The surface this nanobody covers is mostly β-strands and loops, where a hydrophobic patch of leucines and valines lies beside a cluster of arginines. It belongs to a type II toxin-antitoxin system RelE/ParE family toxin from the Terrabacteria group. Every structure and outcome below is a computational prediction, and none has been confirmed by experiment.

Target sequence: MSAWRIKVSHEATSALRRLDRNTQERMKKAIDRLGLDPSPGPGKDIRPVHGVEGLLRLRVGDWRILFTLNKLDREVFILAVRPRGQAYRNT

Starting nanobody: DVQLVESGGGLVQAGGSLRLSCAASGFTGITIGMYWGRQAPGKGREWVSGIDDLEGDIAYASSVKGRFTISRDNAKNTLYLQMNNLKPEDTALYYCVKEVLKRNSSGVRRSIYTYWGQGTQVTVSS

This is the structural model for those sequences.
């Protein structure tokens, strides 16, 4: 079973660079794991976004990674790295 | 052509109230979030409050919780911020932000595009 190719948008790359190093490392590890299996599961980490065709969301703590799949090219495209509700709701 | 136009700022005494509006026009794609940010003179940008269409919820920065209320009228394409019990530290340029999902210029991929208004000034005197 071959891994999926990961591509990251310019916006998501910029967002990753702004994170502290520990959070950045967690995000990069989570994205790498998407390359192994990006499918939604019975778990809570990957879900389709309701009402938005083909958009998926990966949870990593208080962060969300938005991505799409191209099954023909076997590609994961990372659209965005966003805090949940801008993370400020936790303070 | 897309536009975000904020209004409702002004000079107000501490303890006063203001209601900000952000009128959105010309947008295509699916809205995935709208929020208010602010920037005080000589300081970085601060997120204030947002509507997260992906999570289906509303959130506030701790500094404004209980005093500010965000709302949106989808029929008018307008985002609001009701600001009560204003303090001098709320003095800032307030701007709205809109995030949309739409196809890129080549039509091959979808991307999230973020748009910023020019802002409306809020000044709270003691």
């Amino acid at each position: 079973m071959s891994a999926w190719r990961i591509k990251v948008s310019h916006e998501a790359t910029s967002a990753l660079r702004r994170l502290d190093r520990n959070t950045q490392e967690r995000m990069k590890k989570a994205i790498d794991r998407l390359g192994l299996d990006p499918s939604p599961g019975p778990g809570k980490d990957i879900r389709p976004v309701h009402g938005v065709e083909g958009l998926l969301r990966l949870r990593v703590g208080d962060w969300r990674i938005l991505f799409t799949l191209n099954k023909l090219d076997r590609e994961v495209f990372i659209l965005a790295v966003r805090p949940r509700g801008q993370a400020y709701r936790n303070t | 052509d897309v536009q975000l136009v904020e209004s409702g700022g002004g000079l107000v005494q501490a303890g006063g109230s203001l209601r900000l509006s952000c009128a959105a026009s010309g947008f295509t794609g699916i809205t995935i979030g709208m929020y208010w940010g602010r920037q005080a003179p000589g300081k970085g940008r601060e997120w204030v409050s947002g509507i997260d269409d992906l999570e289906g919820d509303i959130a506030y920065a701790s500094s404004v919780k209980g005093r500010f209320t965000i709302s949106r009228d989808n029929a008018k394409n307008t985002l609001y911020l009701q600001m009560n019990n204003l303090k001098p530290e709320d003095t800032a340029l307030y701007y709205c932000v809109k995030e949309v999902l739409k196809r890129n210029s080549s039509g091959v991929r979808r991307s999230i595009y973020t748009y910023w208004g020019q802002g409306t000034q809020v000044t709270v005197s003691s």

Each variant is built from the baseline, the best design so far, and compared with it. The starting nanobody is the first baseline.

Is binding lost with L101N+S111A?

Result: Yes, predicted binding declines sharply. In the baseline's CDR3, Leu101 rests against target Leu79, which Ser111 only grazes. The variant cannot be placed on the target with confidence. Polar asparagine is probably a poor partner for a leucine, but the two changes are not tested separately. Both are dropped.

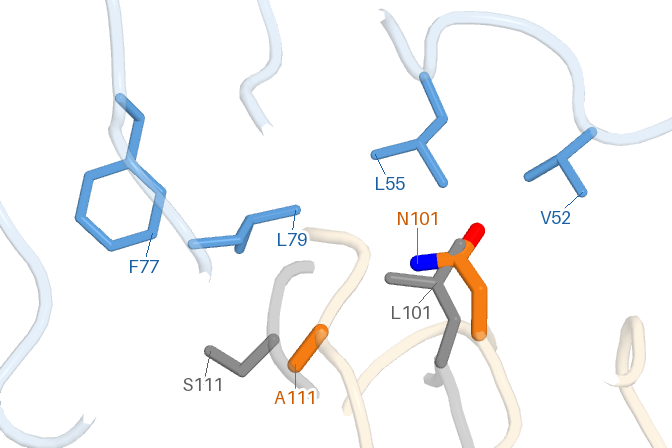
L101N+S111A near target Val52, Leu55, Phe77 and Leu79, with old side chains in gray, new ones in orange and target residues in blue. Dashes in these pictures mark polar contacts in a single prediction; a bond that most other predictions lack is treated as absent in the text.

Is I30W+E55I worth making in the binder?

Result: Probably not; binding is predicted to fall. Ile30 in CDR1 lies against target Val52, while Glu55 in CDR2 forms salt bridges with target Arg57 and Arg64. No reliable pose emerges for the variant. The bulk of tryptophan, the loss of the negative charge or both could be responsible, and the baseline stays.

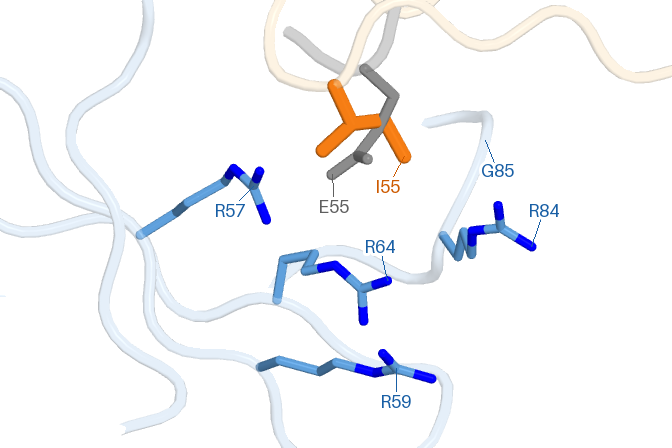
E55I with target Arg57, Arg59, Arg64 and Arg84.

How does I112L alter the way the binder recognises the target?

Result: Predicted recognition is essentially unchanged. Ile112 in CDR3 brushes target Glu11, Leu66, Leu79 and Ala80. Leucine settles against Ala80, and in the shifted pose binder Tyr35 gains a hydrogen bond to target Arg82 and contact with Ala87. These additions bring no clear advantage, so isoleucine remains.

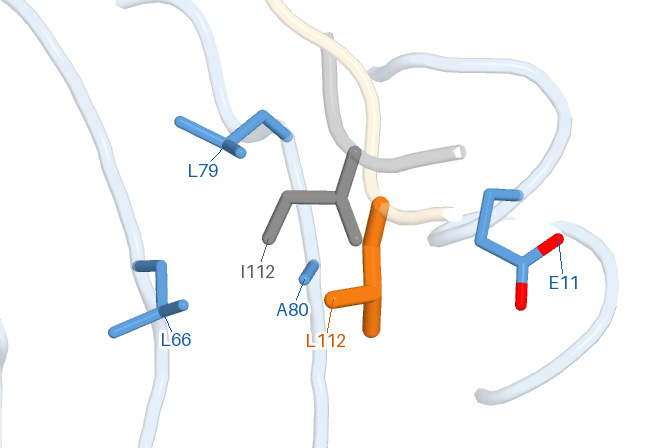
I112L with target Glu11, Leu66, Leu79 and Ala80.

Does S105P cost any binding?

Result: No, binding is predicted to be preserved. Neither serine nor proline at this CDR3 position keeps a steady contact with the target, and the loop seems to tolerate proline's restricted backbone. The change is not carried forward.

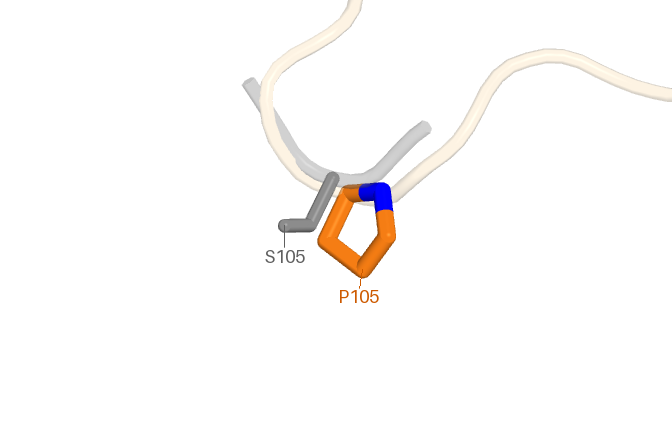
S105P, with no target residue close enough to be drawn.

Would D52G be worthwhile?

Result: Probably not; weaker binding is expected. Asp52 in CDR2 forms a salt bridge with target Arg82, and the glycine variant has no dependable pose. Glycine removes the carboxylate and loosens the backbone, either of which could hurt. Aspartate stays.

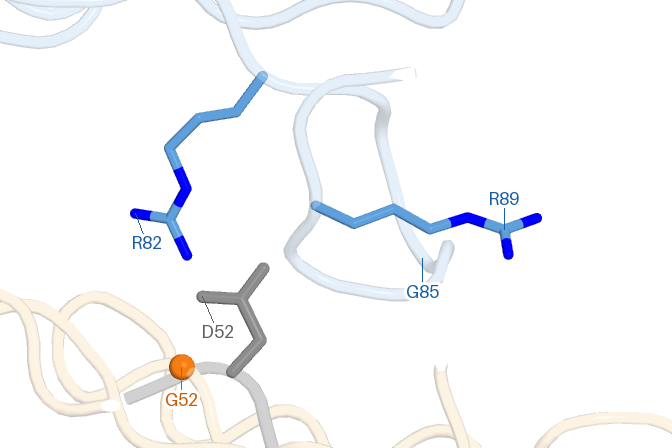
D52G with target Arg82, Gly85 and Arg89.

What does D52E do to recognition of the target?

Result: Modelled recognition worsens. Glutamate keeps the charge that pairs with target Arg82, yet this variant also lacks a confident placement and is set aside. Its side chain is one methylene longer, which suggests that the position of the carboxylate matters as well as its charge.

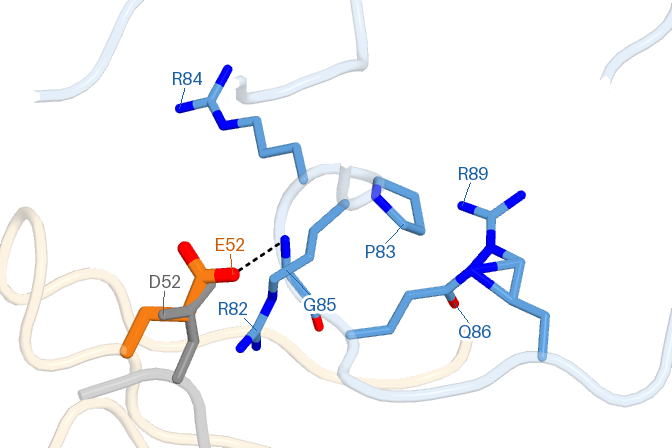
D52E with target Arg82, Arg84, Gln86 and Arg89.

Is binding lost with L54K?

Result: Yes, predicted binding declines. Leu54 in CDR2 nestles against target Val49 and Leu66. Lysine would bring a charge to these nonpolar residues, on a surface already rich in arginine. That explanation is an inference, since the variant's pose is uncertain. Leucine is retained.

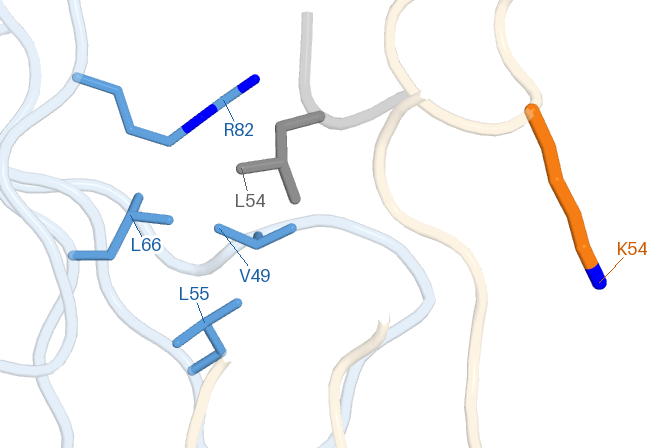
L54K laid onto the baseline's pose, with target Val49, Leu55, Leu66 and Arg82.

Is there a case for I32E+D52M?

Result: Probably not; computed binding falls. Ile32 in CDR1 only skims target Arg82, the salt-bridge partner of binder Asp52. The variant finds no convincing pose and is discarded. A third setback on replacing Asp52 fits a need for aspartate, although Glu32 may contribute too.

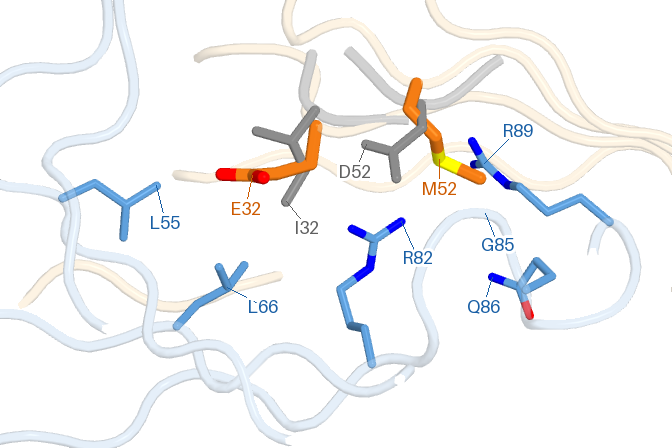
I32E+D52M laid onto the baseline's pose, with target Leu55, Leu66, Arg82 and Arg89.

How does S111D+I112Y affect recognition?

Result: Recognition is predicted to stay about the same. In CDR3, Asp111 grazes target Leu79 just as serine does. Tyr112 turns isoleucine's faint contacts with target Glu11 and Ala80 into firmer packing, and binder Tyr35 meets target Tyr88. There appears to be room for a ring here, but the pair offers no net benefit and is not kept.

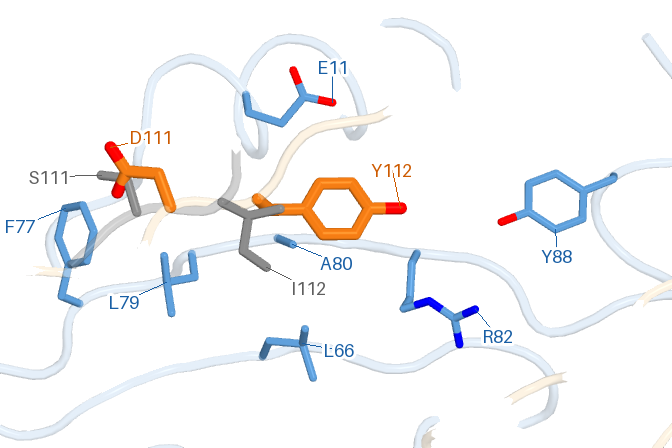
S111D+I112Y with target Glu11, Leu79, Ala80 and Tyr88.

Does binding suffer with R110V?

Result: Yes, it is expected to decline. Arg110 in CDR3 makes a hydrogen bond to the backbone of target Glu53, whereas the variant cannot be positioned reliably. Valine's short, branched side chain cannot form hydrogen bonds and may not reach the target at all. The baseline stands.

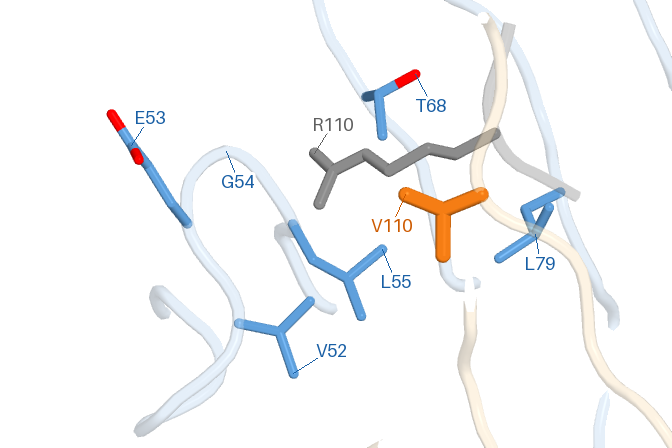
R110V with target Val52, Glu53, Leu55, Thr68 and Leu79.

Is D57F worth making?

Result: Probably, yes. A gain in binding is predicted. Asp57 in CDR2 forms a salt bridge with target Arg84; phenylalanine instead lies against that arginine, and the pose shifts. An aromatic ring can pair well with arginine and costs less to strip of water than a carboxylate, which may explain the gain. This variant becomes the baseline.

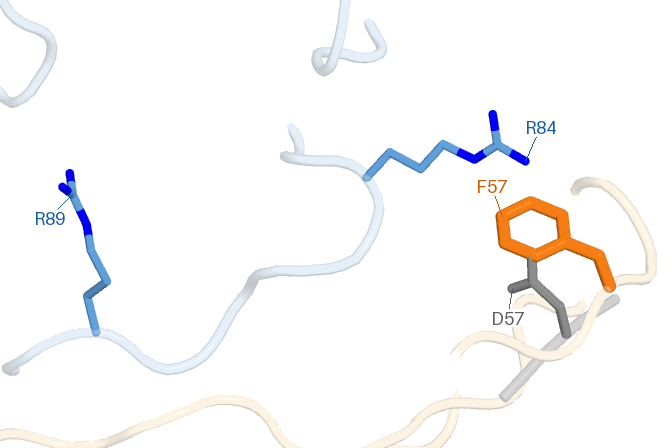
D57F with target Arg84 and Arg89.

How does F57Y alter recognition of the target?

Result: No real difference is predicted. Tyrosine keeps the packing against target Arg84 and adds a hydrogen bond to it. The ring seems to be what counts, perhaps because the new bond merely replaces one to water. Phe57 stays.

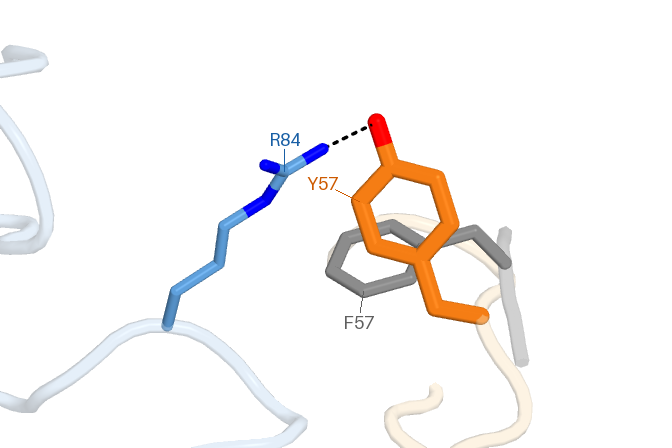
F57Y with target Arg84.

Is binding lost with V97K+S111Y?

Result: No, a gain is predicted. Position 97, at the base of CDR3, has no lasting target contact as either valine or lysine. Tyr111 trades serine's glancing contact with target Leu79 for packing against Phe77. The pose shifts, bringing binder Arg109 against target Lys7 and parting framework Trp47 from target Gly85 and Gln86. The meeting of two aromatic rings is a plausible cause, though an indirect effect of Lys97 cannot be excluded. Both changes join the baseline.

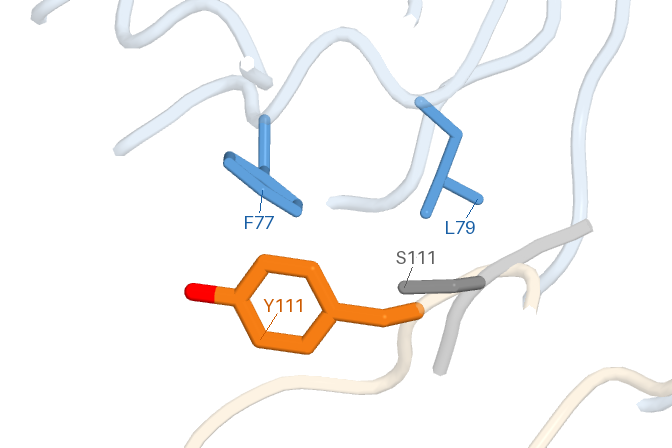
S111Y with target Phe77 and Leu79.

Would the binder benefit from V108I+R110Y?

Result: Probably, yes; stronger binding is expected. In CDR3, Ile108 reaches target Asn70, where valine has no steady partner. Tyr110 keeps the hydrogen bond to the backbone of target Glu53 and also covers Val52, Leu55, Thr68 and Leu79. Unlike valine at 110, tyrosine offers reach, a broad face and a polar group, which may be why it fits, although neither change is isolated.

Elsewhere, binder Tyr35 gains hydrogen bonds to target Arg82 and Tyr88, binder Leu101 moves from target Leu79 to Val52, and binder Leu54 loosens from target Val49 and Leu66. Both changes are carried forward.

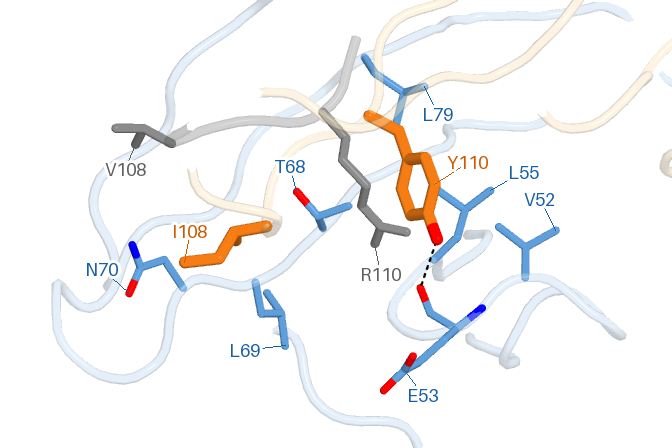
V108I+R110Y with target Val52, Glu53, Leu55, Thr68, Asn70 and Leu79.

What does I32W do to the way the binder recognises the target?

Result: Predicted recognition improves. Where Ile32 in CDR1 scarcely reaches target Arg82, tryptophan presses against Leu66, Ala80 and Arg82 and forms a hydrogen bond with target Tyr88. The large indole probably fills space that isoleucine leaves open. This apparently outweighs losing the bond from binder Tyr35 to target Arg82 and the contact of binder Leu101 with target Val52. Trp32 enters the baseline.

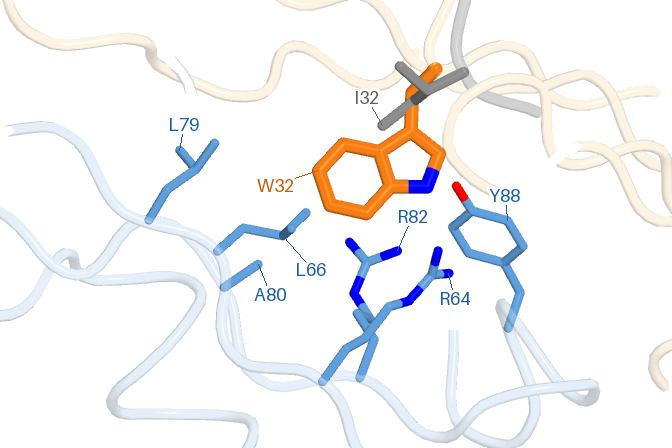
I32W with target Leu66, Ala80, Arg82 and Tyr88.

Does G33L+F57D cost binding?

Result: Yes, modelled binding drops steeply. Gly33 in CDR1 has no steady target contact, and leucine only brushes target Arg82 and Tyr88. Phe57, which in this baseline rests on target Gly85, gives way to an aspartate that hardly reaches it. Binder Trp32 loses its packing with target Ala80, although binder Trp47 regains target Gln86. Removing the ring reverses an earlier gain, and Leu33 may disturb its neighbour Trp32, but their shares cannot be separated. Neither change is kept.

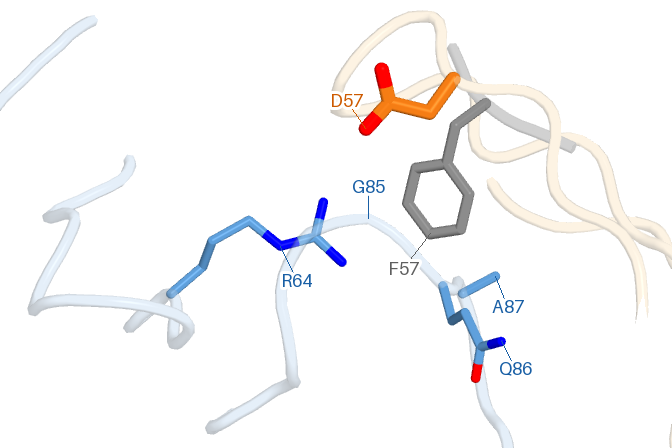
F57D with target Arg64, Gly85, Gln86 and Ala87.

Is L54F worth adopting?

Result: Probably not; binding is predicted to fall a long way. Leu54 in CDR2 now makes only light contact with target Val49, Val52, Leu55, Arg64 and Leu66, yet the larger phenylalanine yields no trustworthy pose. A rigid ring may not fit there, though such faint contacts do not explain the size of the loss. Leucine stays.

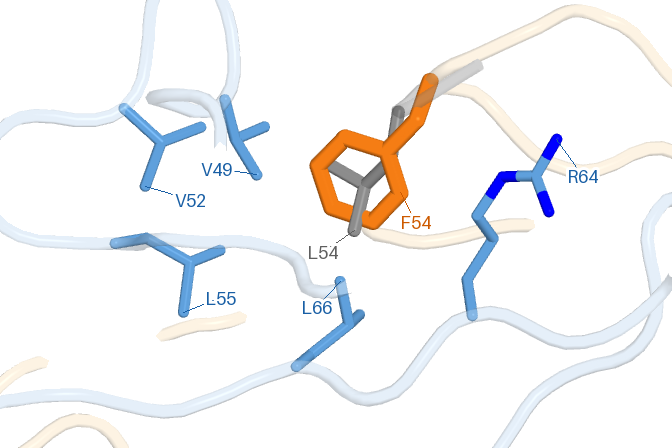
L54F with target Val49, Val52, Leu55, Arg64 and Leu66.

The best design overall carries I32W+D57F+V97K+V108I+R110Y+S111Y. Its predicted binding is far better than that of the starting nanobody, and its interface is modelled with moderate confidence.

Final nanobody: DVQLVESGGGLVQAGGSLRLSCAASGFTGITWGMYWGRQAPGKGREWVSGIDDLEGFIAYASSVKGRFTISRDNAKNTLYLQMNNLKPEDTALYYCKKEVLKRNSSGIRYYIYTYWGQGTQVTVSS

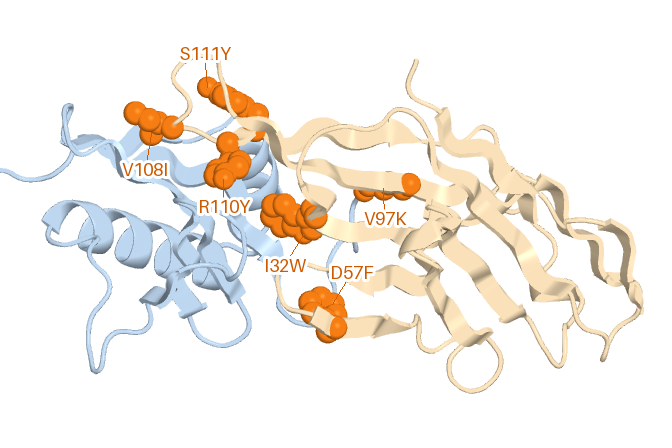
The final complex, with the target in pale blue, the binder in pale orange and the side chains that differ from the start as orange spheres.

Against this target, the predictions favor acidic side chains facing the arginine cluster. In the final design, binder Asp52 pairs with target Arg64, binder Glu55 with target Arg57, Arg64 and Arg84, and binder Glu99 with target Arg82. Binder position 57 is the exception, where phenylalanine or tyrosine is preferred to aspartate. The charges are reversed at binder Arg109, which pairs with target Glu75.

Over the hydrophobic patch, the predictions favor aromatic side chains, especially those that can also form a hydrogen bond. The clearest case is binder Trp32, against target Leu66, Ala80, Arg82 and Tyr88. Binder Tyr110 across target Val52, Leu55 and Leu79, binder Tyr111 on target Phe77 and binder Ile108 on target Asn70 are also favored, though each only as half of a paired change.

The predictions argue against replacing binder Asp52, even with glutamate, against lysine or phenylalanine in place of Leu54, and against valine at 110. Less directly, they support keeping binder Ile30, Gly33, Glu55 and Leu101, whose replacements all appear in pairs that fare worse.